Shaping a nanobody against the thioesterase THEM4

A helical tryptophan, flanked by acidic side chains, distinguished the site on the acyl-coenzyme A thioesterase THEM4 from Bacteria division WOR-3. A 121-residue nanobody approached it with CDR2 and CDR3. All structures and binding effects described here were computed, and none was measured.

The target sequence was: MPVKNSGNCFACGPNNEHGLRLDIRPNTEGVEFVFTPPARFQGWDGIVHGGIVSTLLDELIAWACSDRGFEAVTGELVVRFRKPLPVGRPVRGIGRIVREKGRLLVGESRLLDEAGETIAEAGGKMMKA

The starting nanobody was: QVQLVESGGGLVQAGDSLRLSCAASGLTFSDYKMGWFRQAPGREREFVASISWRGASSYGTDSVKGRFAISRDNAKNTMYLQMNSLKPEDTAVYYCAAGRSRSGSGNYDYWGQGTQVTVSS

The predicted pose of the binder on its target:
């Protein structure tokens, strides 16, 4: 199923003025970003909303698919939240594909705080479009 | 300022090969996905091929996939399109593009001026 991207993606789209506008870059095994979440993305005061955390983790896996040359849609995302992500502090995201079989790409992603400790992590089952 | 400069176009006969080059400057080339698009007169711009920063390629149609090969040399800040078994329907202006979108055919931030490829029967 073909998909289209006009630059309005909530996570990485440069044309979405209300989005995260993540700056995704390559690393040795996949992709990464550094992002400082502004307060407008909070859930409880001072704490990034869990849905935003999940969006960050999902986007890393989606970009890892693109790094392999594939446009993919999320079929399943399993998120484990380890500790709160404070607004206003930089977070490093990393993502990679760990398995590819037919139309399925299995990815992993993780958010790290400034000390390198895991804030949250995800596994995803992505379906090639 | 970012510049993308295509070269290698020209007039050839059906069945010939051409190799297009796209020289990039003003950006960190290895951080960008690169793409080739083409536009024939009276038609919309068409996605031809893309190559991820890691070298994974994607092609627009099955006809192109079997005849064209995209590649990149990050040390030279250059992308290439090897076009084999050229057909008159490949006649178009070919554009290189650079972007930071997940989609191979998606948004591109920078575009070259284009190089003409004309394939006569």
């Amino acid at each position: 199923m073909p998909v289209k991207n006009s630059g309005n993606c909530f996570a990485c789209g440069p044309n979405n003025e209300h989005g995260l506008r993540l700056d995704i870059r390559p690393n040795t095994e996949g992709v990464e970003f550094v992002f400082t979440p502004p307060a407008r993305f909070q859930g409880w005061d001072g704490i990034v909303h869990g849905g935003i955390v999940s969006t960050l983790l999902d986007e890393l896996i989606a970009w890892a698919c693109s790094d392999r040359g594939f446009e993919a849609v999320t079929g399943e995302l399993v998120v484990r939240f380890r500790k709160p992500l404070p607004v206003g502090r930089p977070v490093r995201g990393i993502g990679r594909i760990v398995r590819e079989k037919g139309r399925l790409l299995v990815g992993e992603s993780r958010l790290l705080d400034e000390a390198g400790e895991t804030i949250a992590e995800a596994g995803g089952k992505m379906m090639k479009a | 300022q970012v510049q993308l400069v295509e070269s290698g176009g020209g007039l050839v006969q059906a069945g010939d090969s051409l190799r297009l080059s796209c020289a990039a400057s003003g950006l960190t080339f290895s951080d960008y996905k690169m793409g080739w698009f083409r536009q024939a007169p009276g038609r919309e711009r068409e996605f031809v091929a893309s190559i991820s920063w890691r070298g994974a390629s994607s092609y627009g149609t099955d006809s192109v996939k079997g005849r064209f090969a995209i590649s990149r040399d990050n040390a030279k800040n250059t992308m290439y399109l090897q076009m084999n078994s050229l057909k008159p329907e490949d006649t178009a202006v070919y554009y290189c593009a650079a972007g930071r979108s997940r989609s191979g055919s998606g948004n591109y931030d920078y575009w070259g001026q284009g190089t003409q490829v004309t394939v006569s029967s």

Residues were numbered sequentially along each chain, without an antibody numbering scheme. Mutations were made only in the binder, and the starting design served as the first lead.

Round 1 changed Trp53 to His and Arg54 to Lys in CDR2. The tryptophan had rested against target Pro26 and Trp63, among others, and both residues had bonded to target Asp67. With these mutations in place, predicted binding was far weaker than for the current lead. No reliable pose emerged, perhaps because the replacements offered less surface and fewer hydrogen bond donors.

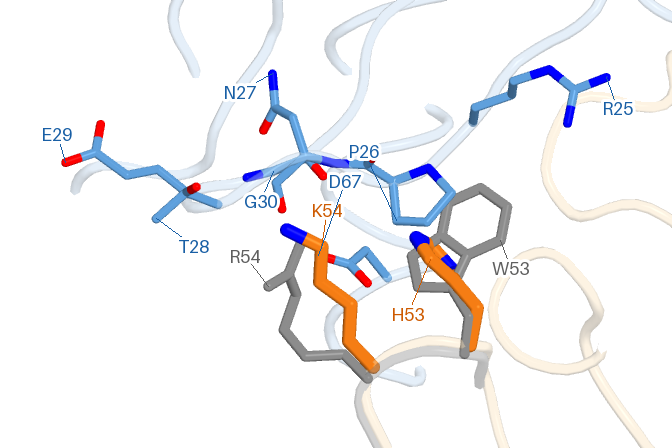
Trp53 to His and Arg54 to Lys are overlaid on the earlier pose, with old side chains gray, new ones orange and target residues, including Pro26 and Asp67, blue. Dashes in these pictures mark polar contacts in a single prediction; only those that persist from model to model count as bonds in the text.

Round 2 changed Gly106 to Asp in CDR3, where the glycine had grazed target Asn5. The modelled interaction lost strength against the current lead. The variant could not be placed confidently, and the slight original contact offered no explanation.

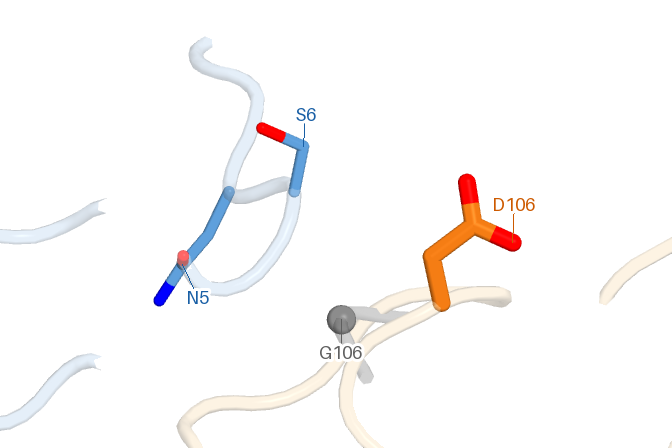
Gly106 to Asp is overlaid on the earlier pose beside target Asn5 and Ser6.

Round 3 combined Asp31 to Glu in CDR1 with Ser103 to Gly in CDR3. The aspartate had formed a salt bridge with target Arg25, and the serine a hydrogen bond with target Glu71. Predicted binding was higher, and this variant became the current lead. Glu31 kept the bridge and reached target Pro26, while the Gly103 backbone bonded to target Ser66. Either longer reach or a more flexible loop might have helped.

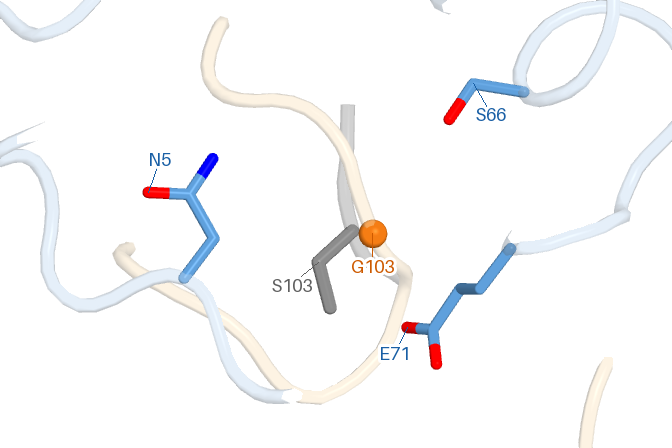
Ser103 to Gly is shown with target Asn5, Ser66 and Glu71.

Round 4 changed Ala56 to Phe in CDR2 and Asp109 to Arg in CDR3. The alanine had leaned on target Arg68, and the aspartate had brushed target Pro14. The binder was predicted to hold the target about as firmly, and the pair was set aside. Phe56 extended to target Gly69, but Arg109 found no steady partner, and hydrogen bonds lost elsewhere may have offset the added packing.

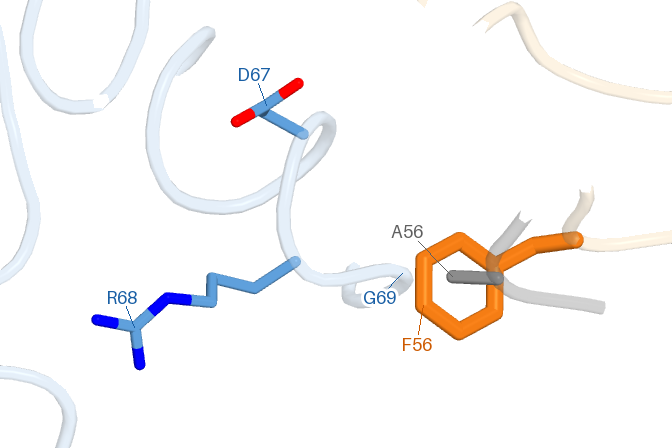
Ala56 to Phe is shown with target Asp67, Arg68 and Gly69.

Round 5 changed Arg102 to Asn in CDR3. The arginine had lain along target Ala62, Trp63 and Ser66 and paired with Glu59. The variant underperformed the current lead in predicted binding. Asn102 still touched Trp63 and bonded to Ser66, but the short, neutral side chain gave up the salt bridge, a likely cause of the decline.

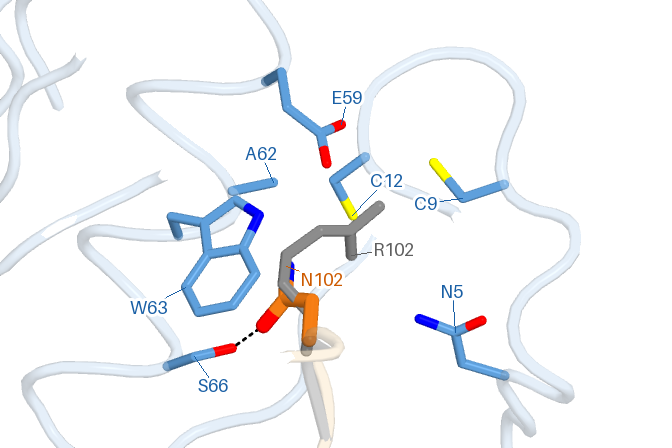
Arg102 to Asn is shown with target Glu59, Trp63 and Ser66.

Round 6 changed Ser52 to Tyr and Trp53 to Tyr, two CDR2 residues that had hydrogen-bonded to target Asp67. With both in place, computed binding was weaker than for the current lead. Each tyrosine met target Trp63, and Tyr53 bonded to the backbone of target Ile24, but these contacts apparently did not replace the bonds to Asp67 and the broader tryptophan ring.

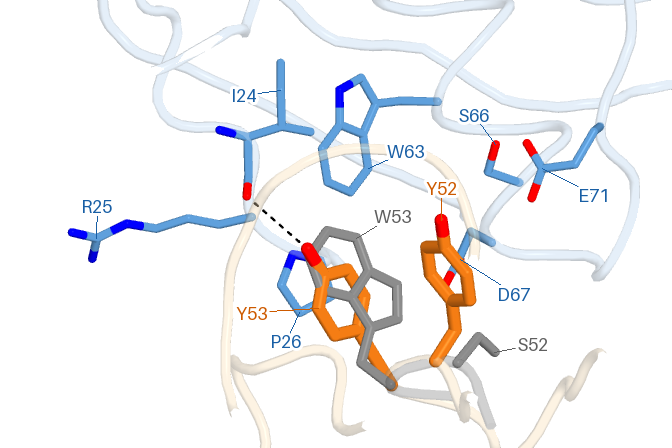
Ser52 to Tyr and Trp53 to Tyr are shown with target Ile24, Trp63 and Asp67.

Round 7 changed Arg102 to Trp, replacing the partner of target Glu59. The predicted interaction lost much of its strength. No dependable pose remained, suggesting that a rigid, uncharged ring could not stand in for a long, flexible cation.

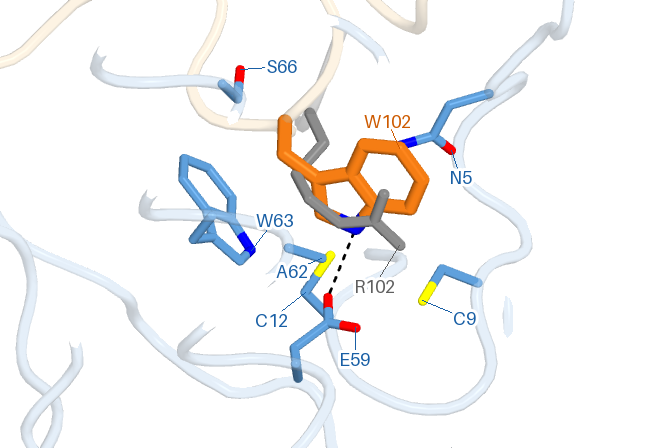
Arg102 to Trp is shown with target Glu59, Ala62 and Trp63.

Round 8 changed Ser52 to His and Trp53 to Gln. The serine had bonded to the backbone of target Asp67, and the tryptophan had covered target Ile24 through Pro26 and Trp63. Predicted binding was far lower. The binder's placement became uncertain, plausibly because glutamine lacked the aromatic face, although the histidine could also have contributed.

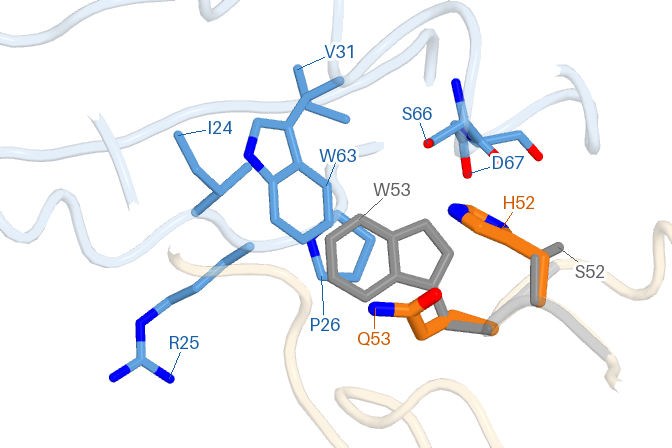
Ser52 to His and Trp53 to Gln are overlaid on the earlier pose near target Pro26, Trp63 and Asp67.

Round 9 changed Arg54 to Tyr and Asp109 to Ile. The arginine had paired with target Asp67 and bonded to the backbone of Asn27 and Gly30, whereas the aspartate had only skimmed target Pro14. The modelled binder held the target far less firmly. It had no convincing pose, and loss of the arginine's polar network seemed the likelier cause.

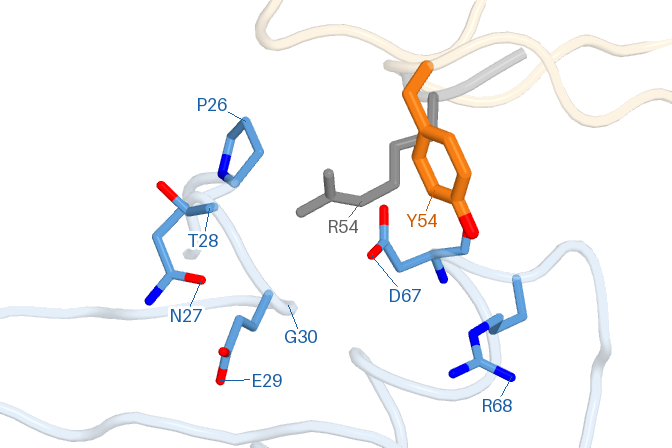
Arg54 to Tyr is overlaid on the earlier pose near target Asn27, Gly30 and Asp67.

Round 10 paired Ala56 to Phe with Ser101 to Thr in CDR3. The alanine had contacted target Arg68, and the serine had lightly touched target Asn5, Gly7, Pro14 and Trp63. The variant outperformed the current lead in predicted binding and replaced it. Phe56 spread over target Asp67 through Gly69, Thr101 met target Pro14, and binder Asn107 bonded to target Asn15. Added nonpolar surface probably helped, though neither mutation was tested alone.

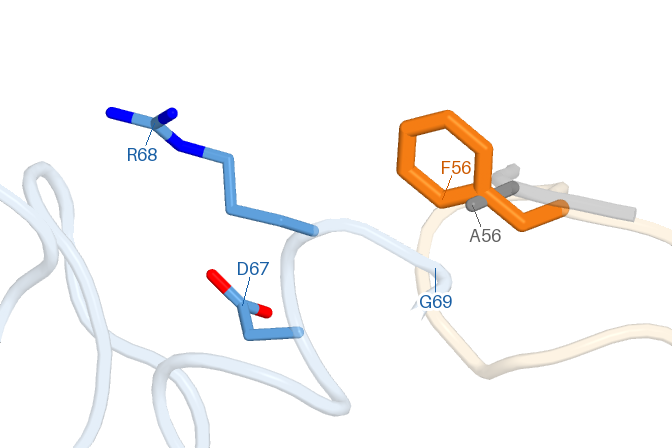
Ala56 to Phe is shown beside target Asp67, Arg68 and Gly69.

Round 11 changed Arg100 to Val and Arg102 to Gly, the CDR3 partners of target Asp23 and Glu59, respectively. With both in place, expected binding was far weaker than for the current lead. No trustworthy pose was found, consistent with removing the charges that had complemented these acids.

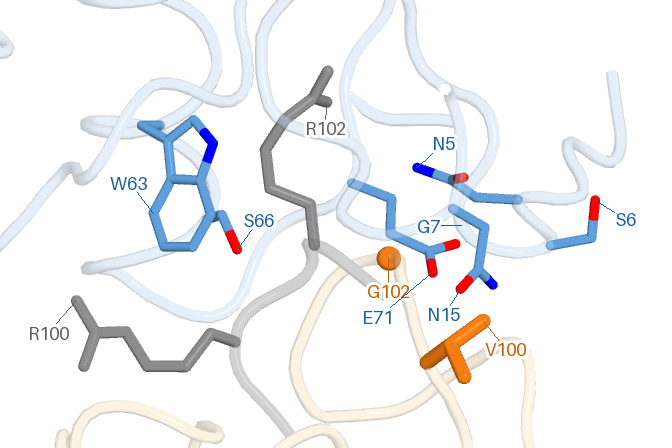
Arg100 to Val and Arg102 to Gly are shown with target Asn5, Trp63 and Glu71.

Round 12 changed Asp109 to Arg alone, at the fringe of target Pro14. The computed interaction gained strength, and this design became the current lead. Arg109 made no lasting contact, but binder Arg102 gained a salt bridge to target Glu71 as other contacts shifted. The benefit seemed indirect, perhaps electrostatic, and possibly dependent on context, since round 4 had included this mutation without a gain.

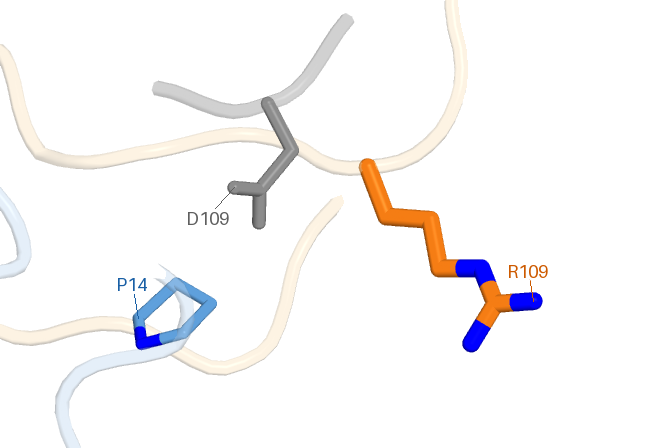
Asp109 to Arg is shown with target Pro14.

Round 13 changed Phe56 to Trp, where the phenyl ring had rested on target Arg68 and Gly69. Predicted binding was roughly steady, and Phe56 was retained. Tryptophan kept that packing and bonded to the backbone of target Asp67, so the smaller ring may already have covered the useful surface.

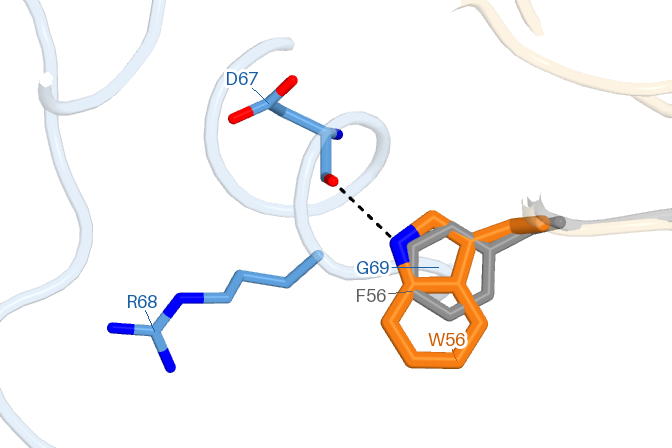
Phe56 to Trp is shown with target Asp67, Arg68 and Gly69.

Round 14 changed Arg102 to Tyr and Gly103 to Arg. The arginine had bridged target Glu59 and Glu71, and the glycine backbone had bonded to Glu71. The binder was predicted to hold the target much less firmly. Its pose was unresolved, suggesting that a charge one position along could not substitute for Arg102.

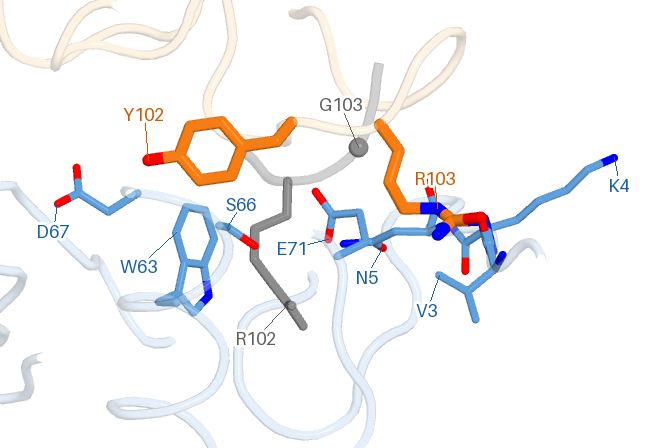
Arg102 to Tyr and Gly103 to Arg are shown with target Trp63, Ser66 and Glu71.

Round 15 changed Arg100 to Ser. The arginine had paired with target Asp23 while lying against the like-charged target Arg25. The variant fell far short of the current lead in predicted binding. It lacked a credible pose, implying that the arginine's salt bridge and packing had outweighed any repulsion.

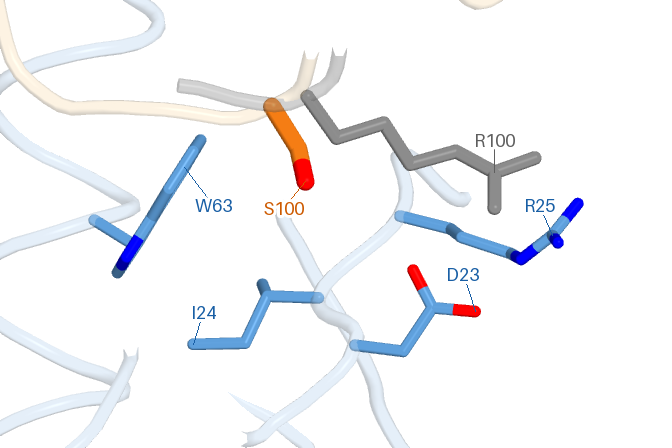
Arg100 to Ser is shown with target Asp23, Ile24 and Arg25.

Round 16 changed Gly103 to Ser and Asn107 to Gln in CDR3. The glycine had bonded to target Glu71, and the asparagine had engaged target Pro14 and the Ser6 backbone. With both in place, modelled binding was far weaker. Ser103 still bonded to Glu71, Gln107 shifted to target Asn5 and Gly7, and binder Arg102 lost its bridge to Glu71. Either mutation might have disturbed the loop's fit.

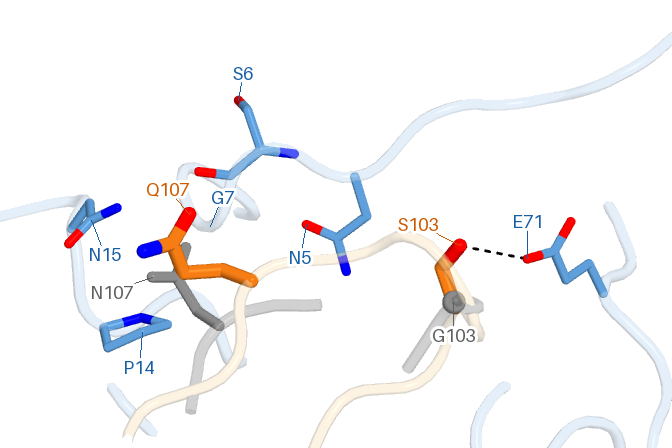
Gly103 to Ser and Asn107 to Gln are shown with target Asn5, Ser6, Gly7 and Glu71.

Round 17 changed Phe56 to Tyr and Arg100 to Tyr. The phenylalanine had covered target Arg68 and Gly69, and the arginine had paired with target Asp23. The predicted interaction weakened greatly against the current lead. No secure pose emerged, and round 15 made the missing arginine the more probable cause.

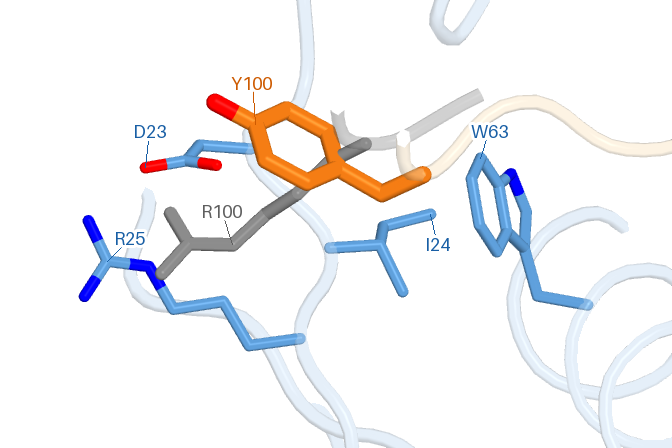
Arg100 to Tyr is shown with target Asp23, Arg25 and Trp63.

The best design came from round 12 and carried Asp31 to Glu, Ala56 to Phe, Ser101 to Thr, Ser103 to Gly and Asp109 to Arg. Its predicted binding was far better than that of the starting nanobody, although its interface was modelled with only moderate confidence.

Its sequence was: QVQLVESGGGLVQAGDSLRLSCAASGLTFSEYKMGWFRQAPGREREFVASISWRGFSSYGTDSVKGRFAISRDNAKNTMYLQMNSLKPEDTAVYYCAAGRTRGGSGNYRYWGQGTQVTVSS

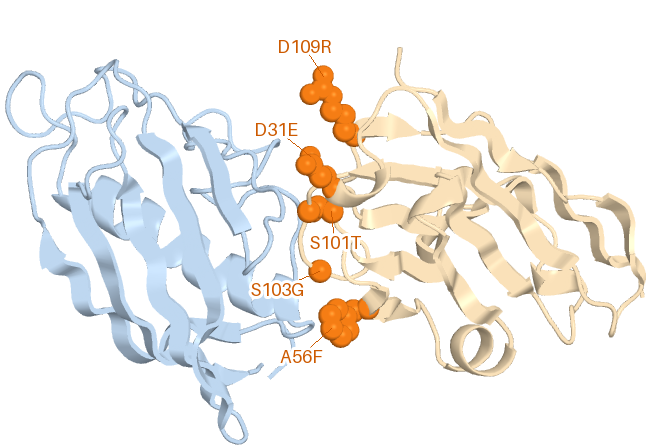
The final complex is shown with the target pale blue, the binder pale orange and side chains differing from the start as orange spheres.

Overall, the predictions favored long, positively charged binder side chains facing the target's acids: Arg54 at Asp67, Arg100 at Asp23, and Arg102 at Glu59 and Glu71. Single mutations supported Arg100 and Arg102 directly, whereas the case for Arg54, and for the broad ring of Trp53 against target Pro26 and Trp63, rested on paired changes. Around this core, the favored binder had Phe or Trp at 56, Glu31, Thr101, Gly103 and Asn107, with arginine preferred over aspartate at 109. The predictions disfavored aspartate in place of Gly106, variants with a smaller side chain at 53, and the exchange of the core arginines for neutral residues, whether small or aromatic.